# Changing a nanobody against acetyl-coenzyme A synthetase

The target is bacterial acetyl-coenzyme A synthetase, the enzyme that makes acetyl-CoA from acetate, and the sequence here may be just one domain. The site spans helices near the chain's C-terminal end, along with neighboring strands and loops.

Target sequence: MGRIDDVLNVAGHRIGTAEVESALVSHPKVAEAAVVGRPDDLKGQALVAFVTVKGGVTADAKLREELRAHVAQEIGPVAKPDDIRFAEALPKTRSGKIMRRILKQIASGAEVKGDTTTLEDLNVLAKLAATGDE

Starting nanobody: QVQLQESGGGLVQAGGSLRLSCAASGNINSGILMGWYRQAPGKEREFVAGIYFNLTGYADSVKGRFTISRDNAKNTVYLQMNSLKPEDTAVYYCAAPSLRERRAYWGQGTQVTVSS

Modelled complex:
């Protein structure tokens, strides 16, 4: 368990995000996973998972349901993520830590402005690609 | 692999508005980082705006005037440019920088010229 776990209240149950993340990553098609909560009128909090897939894997609705079923099997039905969003890459700090606070803001659905660190860091990568061909 | 095509550039007077479009081949989902960049004559290409899911970011020089948005159903990213200034004159490029591949996919560019 290296990371301090976020504990969410989902429909009256306490769900550890690290446990759900571990279940997702145990699936052979998943490269990385980060789980955050968002407010939910009925459940208190809903589970939103951000997932990157391994090379060659198609990230589609079929895989999304496969992953939801996988988590339900590994942990139980209440831990099944309410939403699974596929990303090309997860936002990370310069030290490589996943920026879960940003992901939580994204999961809430509100437009997130002014938090441009990840986007500005990627400008450096785009410039490097331009000078070194595609 | 993503192929990108910009459109919507042109000549506009200072204070005017333009909307740039970036159409992509293949699906661009919200989890793919997309951005707008620009290059004025004799200058290096610079970041203008980026979008990742609902997270948006802007260069200081365009904050409050430009808005980036994405329409996943149309497979298109937009840049709404308001209150244009002569210093906004540049070729504008749409790009998909890849964190995982450490490279970027670029469009061909569209010229924006802002006259006094």
């Amino acid at each position: 368990m290296g990371r301090i776990d976020d504990v969410l209240n989902v429909a009256g149950h306490r769900i550890g995000t690290a446990e759900v993340e571990s279940a997702l990553v145990s699936h052979p098609k998943v490269a990385e996973a980060a789980v955050v909560g968002r407010p939910d009128d009925l459940k208190g909090q809903a589970l939103v998972a951000f997932v990157t897939v391994k090379g060659g894997v198609t990230a589609d609705a079929k895989l999304r349901e496969e992953l939801r079923a996988h988590v339900a099997q590994e942990i139980g039905p209440v831990a099944k993520p309410d939403d699974i969003r596929f990303a090309e890459a997860l936002p990370k700090t310069r030290s490589g830590k996943i920026m879960r606070r940003i992901l939580k803001q994204i999961a809430s659905g509100a437009e997130v402005k002014g938090d441009t660190t990840t986007l500005e860091d990627l400008n450096v990568l785009a410039k490097l690609a331009a000078t070194g061909d595609e | 692999q993503v192929q990108l095509q910009e459109s919507g550039g042109g000549l506009v007077q200072a204070g005017g508005s333009l909307r740039l479009s970036c159409a992509a081949s293949g699906n661009i989902n919200s989890g793919i980082l997309m951005g707008w960049y620009r290059q004025a004559p004799g200058k290096e290409r610079e970041f203008v705006a980026g979008i990742y899911f609902n997270l948006t970011g802007y260069a200081d020089s365009v904050k409050g005037r430009f808005t980036i948005s994405r329409d996943n159903a149309k497979n298109t990213v937009y840049l709404q440019m308001n209150s244009l200034k002569p210093e906004d004159t540049a070729v504008y490029y749409c790009a998909a920088p890849s964190l995982r591949e450490r490279r970027a996919y670029w469009g061909q560019g569209t010229q924006v010229t802002v006259s006094s």

Numbering is sequential along each chain, with no antibody scheme. All structures and effects on binding are computed, not measured.

## Trial 1: N29Y, G50L and A104V

Q: What happens when a side chain grows in each of the binder's three CDR loops?

A: The set is predicted to be advantageous and becomes the running best. In CDR1, Asn29 only grazes the target's Phe86, whereas Tyr29 packs against Phe86 and Ala87. In CDR2, Leu50 reaches the target's Leu122 and Asn123, where glycine offers almost nothing. In CDR3, Val104 trades the target's Ala126 for Ala130 and forms a backbone hydrogen bond to Asp133.

Elsewhere, binder Arg100 loses its salt bridge to the target's Glu88. Added nonpolar contact probably outweighs this, but no single change can take the credit.

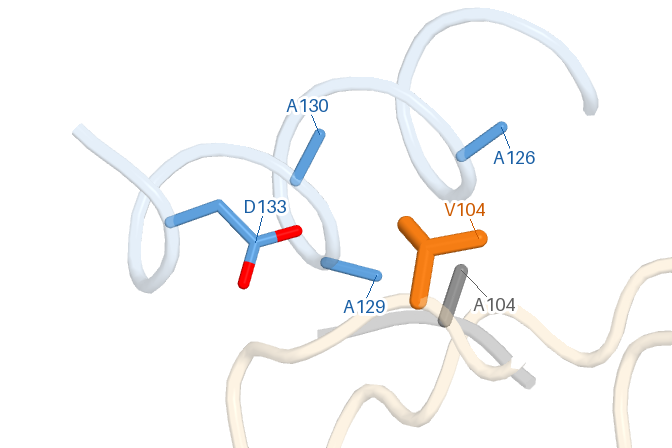
A104V near target Ala126, Ala129, Ala130 and Asp133, with the old side chain gray, the new one orange and target residues blue. Here and below, any dashes link polar atoms that lie close in one sampled model; the text goes by what most predictions agree on, which may be fewer bonds.

## Trial 2: F53W

Q: How does a larger aromatic ring fare at CDR2 position 53?

A: It is predicted to strengthen binding and is carried forward. Like phenylalanine, tryptophan lies against the target's Phe50, Arg85, Ala87 and Ile106. Its broader ring may cover this largely nonpolar patch more fully. The gain comes despite the loss of a backbone hydrogen bond between binder Gly31 and target Glu88.

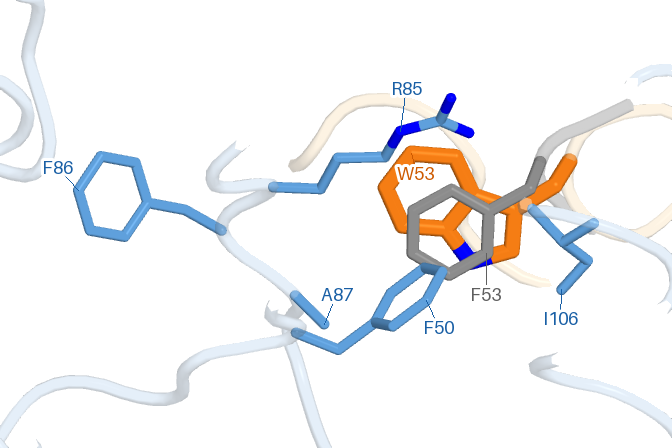
F53W with target Phe50, Arg85, Phe86, Ala87 and Ile106.

## Trial 3: I32G

Q: What follows from removing the side chain at CDR1 position 32?

A: The change is predicted to be tolerated, and the running best stays. Ile32 only brushes the target's Glu88, and glycine makes no lasting contact, so there seems to be little to lose.

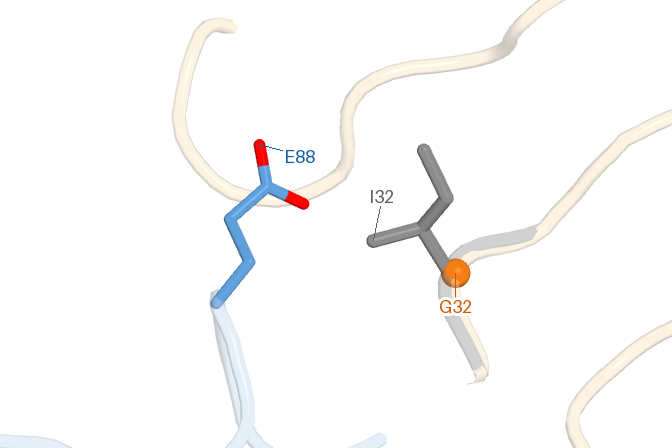
I32G beside target Glu88.

## Trial 4: L55H

Q: What does a polar ring do at CDR2 position 55?

A: The result is a large predicted loss, so leucine stays. Leu55 nestles among the target's Ile102, Gln105, Ile106, Val112 and Thr118. Histidine keeps most of these neighbors and adds a hydrogen bond to Gln105, but loses Val112. That bond probably cannot repay the cost of burying polar atoms among greasy side chains.

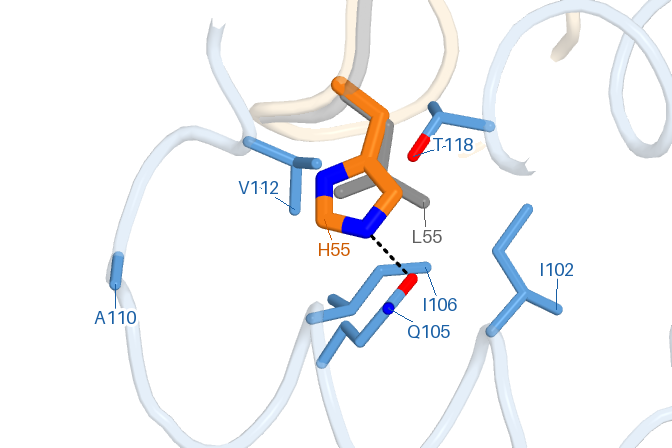
L55H among target Ile102, Gln105, Ile106, Val112 and Thr118.

## Trial 5: Y58M

Q: How does a flexible chain compare with a ring at CDR2 position 58?

A: The change is computed to be neutral and is not kept. Both tyrosine and methionine just skim the target's Leu119, suggesting a position at the edge of the interface.

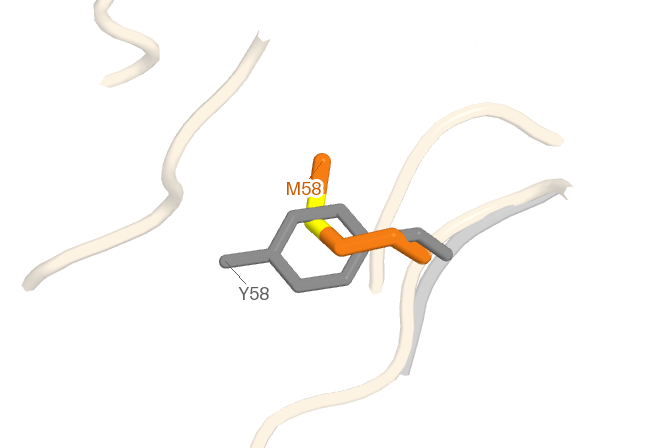
Y58M, with no target residue near enough to be drawn.

## Trial 6: S30A, Y52R and L55I

Q: What comes of alanine in CDR1, with arginine and isoleucine in CDR2?

A: The combination is predicted to be highly damaging and is dropped. The binder shifts on the target. Tyr52 sits among the target's Pro91, Ile102, Ile106, Leu122 and Leu125, whereas Arg52 makes only glancing contacts. Ile55 retains just the target's Thr118. Ala30 gains packing on target Phe50 and a backbone hydrogen bond with Phe86.

A charge in a hydrophobic pocket is a plausible cause, although the changes are not separated here.

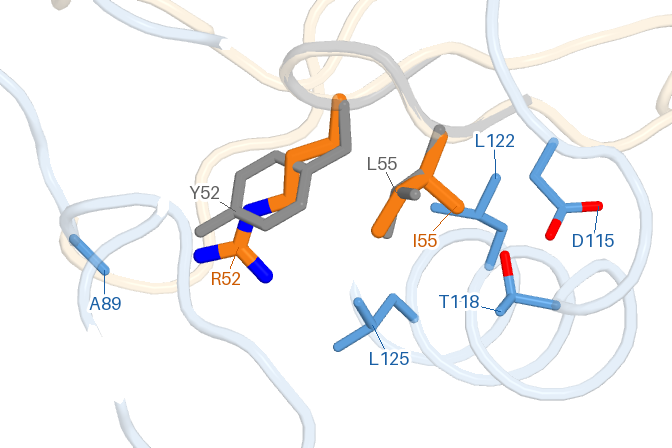
L55I and Y52R near target Ala89, Thr118, Leu122 and Leu125, with the old binder laid onto the new pose.

## Trial 7: Y52V

Q: What happens with a small nonpolar residue at binder position 52?

A: Valine is predicted to weaken binding sharply, and tyrosine stays. No reliable binding arrangement emerges, so the new contacts cannot be read. Valine is probably too short to span the target's pocket from Pro91 to Leu122 and Leu125, which suggests that hydrophobicity alone is insufficient.

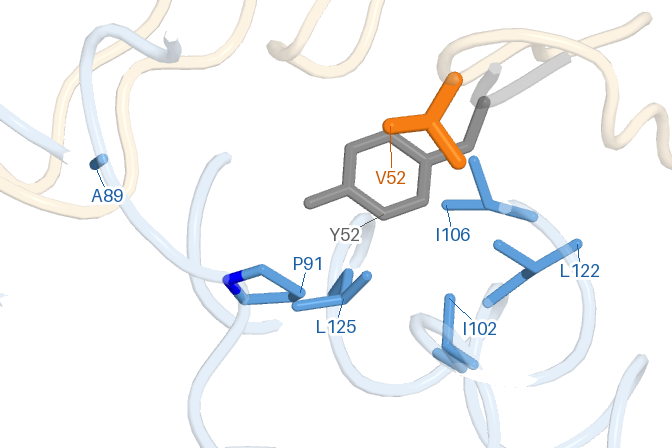
Y52V with target Pro91, Ile102, Ile106, Leu122 and Leu125.

## Trial 8: P97G

Q: What is the effect of replacing proline with glycine in CDR3?

A: It brings a predicted gain and joins the running best. Pro97 rests on the target's Ala126, while Gly97 only grazes Ala129. Further along the loop, however, binder Val104 picks up packing on target Ala129 and shows its backbone hydrogen bond to Asp133 again. A freer backbone may let CDR3 settle against this helix.

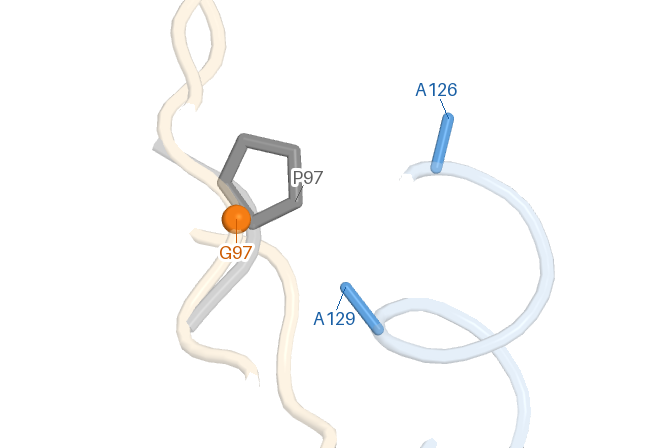
P97G beside target Ala126 and Ala129.

## Trial 9: Y29W, L55F and S98G

Q: How do two bulkier side chains and a CDR3 glycine fare together?

A: They are computed to be strongly unfavorable and are discarded. The modelled placement is too uncertain to show new contacts. In the running best, Tyr29 lies on the target's Ala87 and Glu88, Leu55 packs beside Ile102 and Ile106, and Ser98 hydrogen-bonds to Glu88. Crowding by either ring or removal of the serine hydroxyl could be responsible.

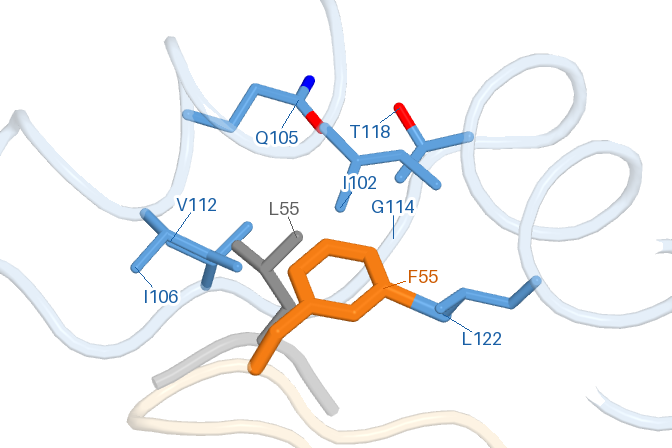
L55F with target Ile102, Gln105, Ile106, Val112 and Thr118.

## Trial 10: Y52W, G97M and L99Y

Q: What does extra bulk do in CDR2 and CDR3?

A: It is predicted to weaken binding greatly, and the running best stands. Trp52 keeps tyrosine's partners, and Met97 packs on the target's Ala126 and Ala129. Leu99 touches target Leu125 and makes a backbone hydrogen bond to Glu88. Tyr99 instead bonds to the backbone of Ala89 and spreads over Leu90, Pro91, Leu125, Leu128 and Ala129.

Binder Val104 loses its bond to target Asp133, but the contacts do not explain so large a loss. Strain from overfilling is one possibility.

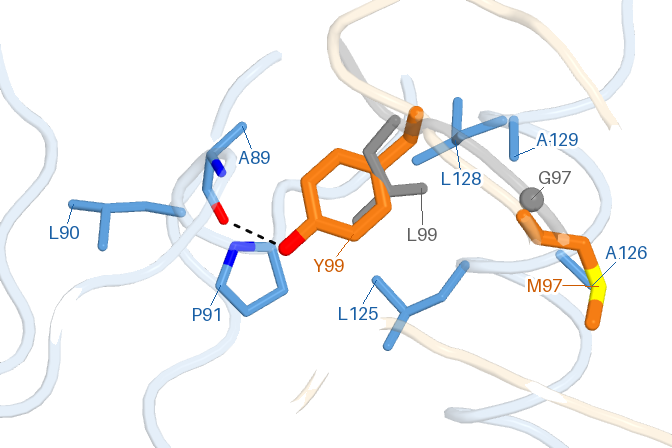
L99Y and G97M with target Ala89, Leu90, Pro91, Leu125, Ala126, Leu128 and Ala129.

## Trial 11: L50G, W53F and V104A

Q: What happens when these binder positions return to their starting residues?

A: The reversal is a large predicted loss and is not adopted. Gly50 gives up the target's Leu122, Ala104 keeps Ala130 but loses Ala129 and Asp133, and Phe53 has the same partners as tryptophan. Binder Tyr52 also loses touch with target Ile102 and Leu125. The larger residues appear to matter as a group, though only Trp53 has been tested alone.

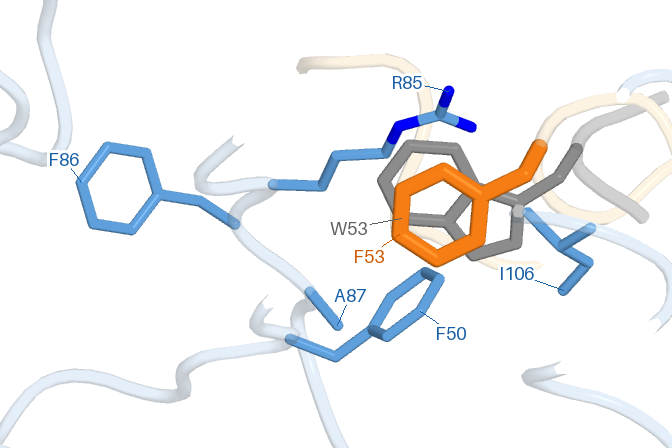
W53F with target Phe50, Arg85, Phe86, Ala87 and Ile106.

## Trial 12: N54Y

Q: How does an aromatic side chain fare at CDR2 position 54?

A: It is predicted to be very damaging, so asparagine remains. Asn54 lightly touches the target's Gln105, Ile106, Gly109 and Ala110. Tyrosine packs on target Met99 and Ile102 instead, but the binder moves, and its Tyr52 leaves target Pro91. The new contacts seem to come at the expense of the existing fit.

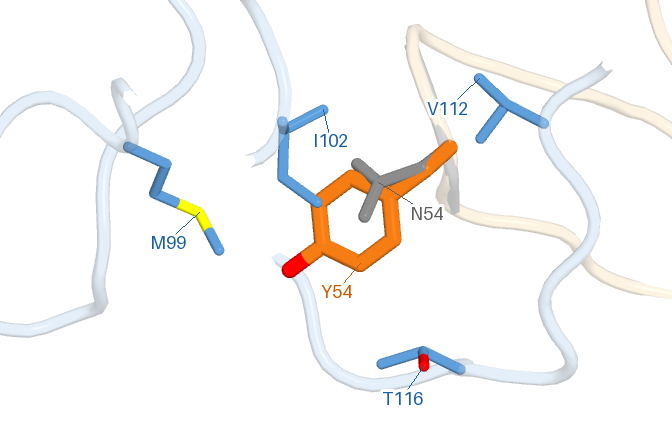
N54Y near target Met99, Ile102 and Val112, with the old binder laid onto the new pose.

## Trial 13: N54I

Q: What about a branched aliphatic residue at the same position?

A: This is also computed to be strongly unfavorable and is set aside. Ile54 packs on the target's Ile102 and Val112 and makes a backbone hydrogen bond with Asp115. Again the binder shifts, and its Tyr52 loses target Pro91 and Ile102. Asparagine may support a loop shape that neither hydrophobic replacement preserves.

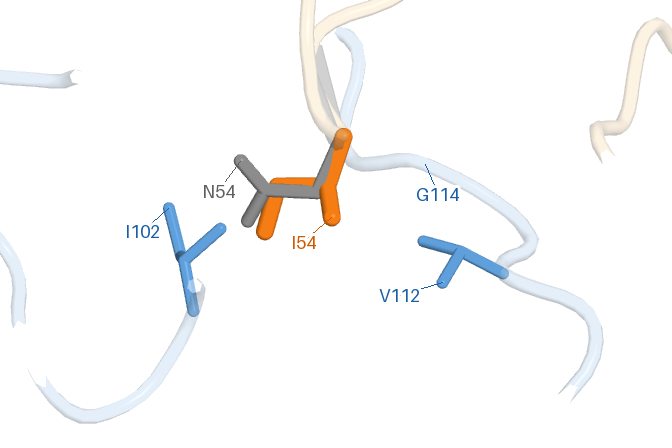
N54I near target Ile102, Val112 and Gly114, with the old binder laid onto the new pose.

## Trial 14: Y29T

Q: What does a small polar residue do at CDR1 position 29?

A: Threonine is predicted to be tolerated, leaving the running best as it is. It keeps tyrosine's contact with the target's Glu88 but loses Ala87, and binder Val104 loses its bond to target Asp133. Neither lost contact seems essential.

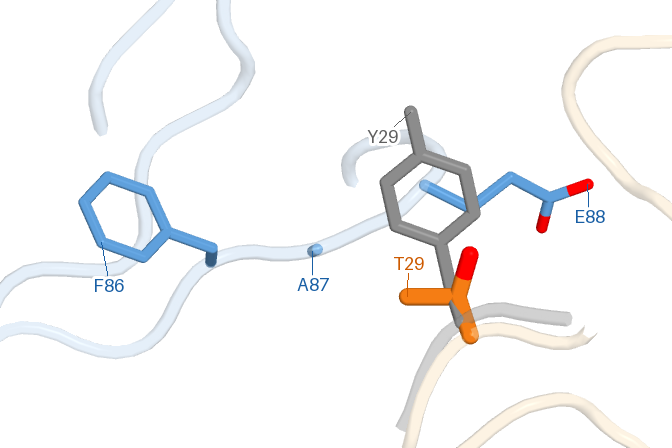
Y29T with target Phe86, Ala87 and Glu88.

## Trial 15: Y29F

Q: What happens when binder Tyr29 loses only its hydroxyl?

A: Predicted binding is essentially unchanged, and tyrosine is retained. Phenylalanine likewise touches the target's Glu88 without Ala87. Together with the threonine result, this suggests that neither ring nor hydroxyl is required.

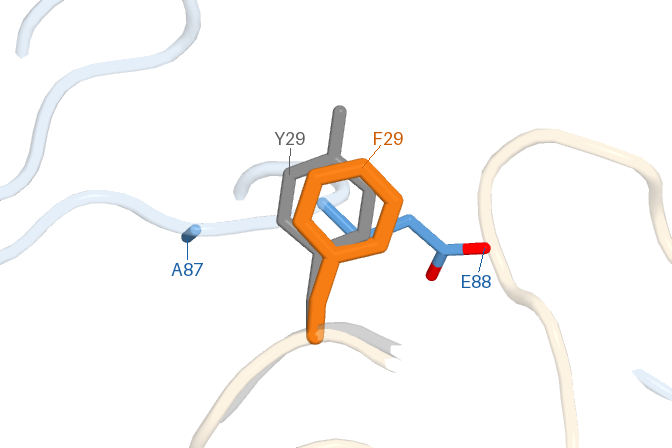
Y29F beside target Ala87 and Glu88.

## Trial 16: Y52F

Q: And when binder Tyr52 loses its hydroxyl?

A: The change is predicted to be tolerated but is not carried forward. Phenylalanine keeps the contacts with the target's Pro91, Ile102, Ile106, Leu122 and Leu125. Set beside the valine result, this points to the ring as the important feature.

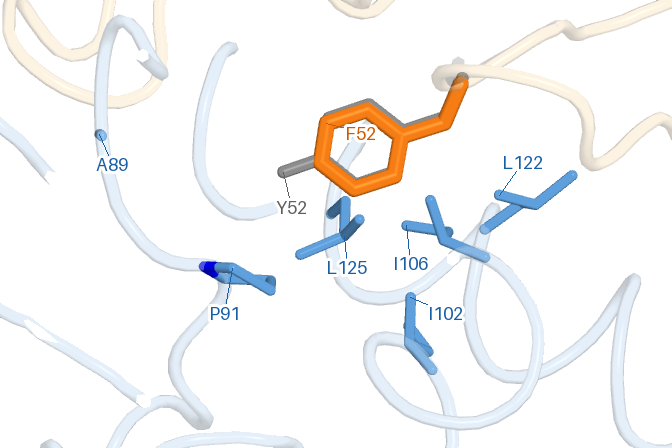
Y52F among target Pro91, Ile102, Ile106, Leu122 and Leu125.

## The overall best

The best design comes from trial 8 and carries N29Y, G50L, F53W, P97G and A104V. It is predicted to bind far better than the start, with a confidently modelled interface.

Final sequence: QVQLQESGGGLVQAGGSLRLSCAASGNIYSGILMGWYRQAPGKEREFVALIYWNLTGYADSVKGRFTISRDNAKNTVYLQMNSLKPEDTAVYYCAAGSLRERRVYWGQGTQVTVSS

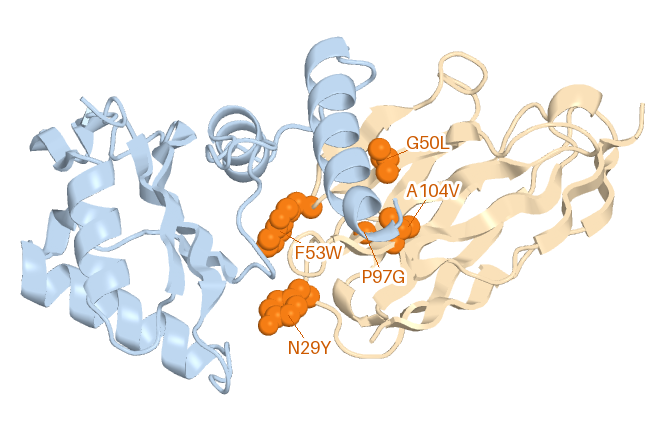
The final complex, with the target pale blue, the binder pale orange and side chains that differ from the start as orange spheres.

## What this target wants

The predictions favor a hydrophobic core built on the binder's CDR2. Position 52 suits tyrosine or phenylalanine, filling the pocket between the target's Pro91 and its helices. Position 53 favors tryptophan over target Phe50, Arg85, Ala87 and Ile106, and position 55 favors leucine against Ile102 and Ile106, with asparagine kept at 54.

Around this core, the predictions favor binder Gly97 and, as part of a group, Leu50 on target Leu122 and Val104 on Ala129 and Ala130. Binder Ser98 and Leu99 hydrogen-bond to target Glu88, though neither is tested alone. Binder positions 29, 32 and 58 allow some variation.

The changes to avoid, by these predictions, are valine at binder position 52, histidine at 55 and bulky hydrophobic residues at 54. Arginine or tryptophan at 52, isoleucine or phenylalanine at 55 and extra bulk at 97 and 99 are suspect, but appear only in combinations. Added contacts are not favored when they displace the CDR2 core.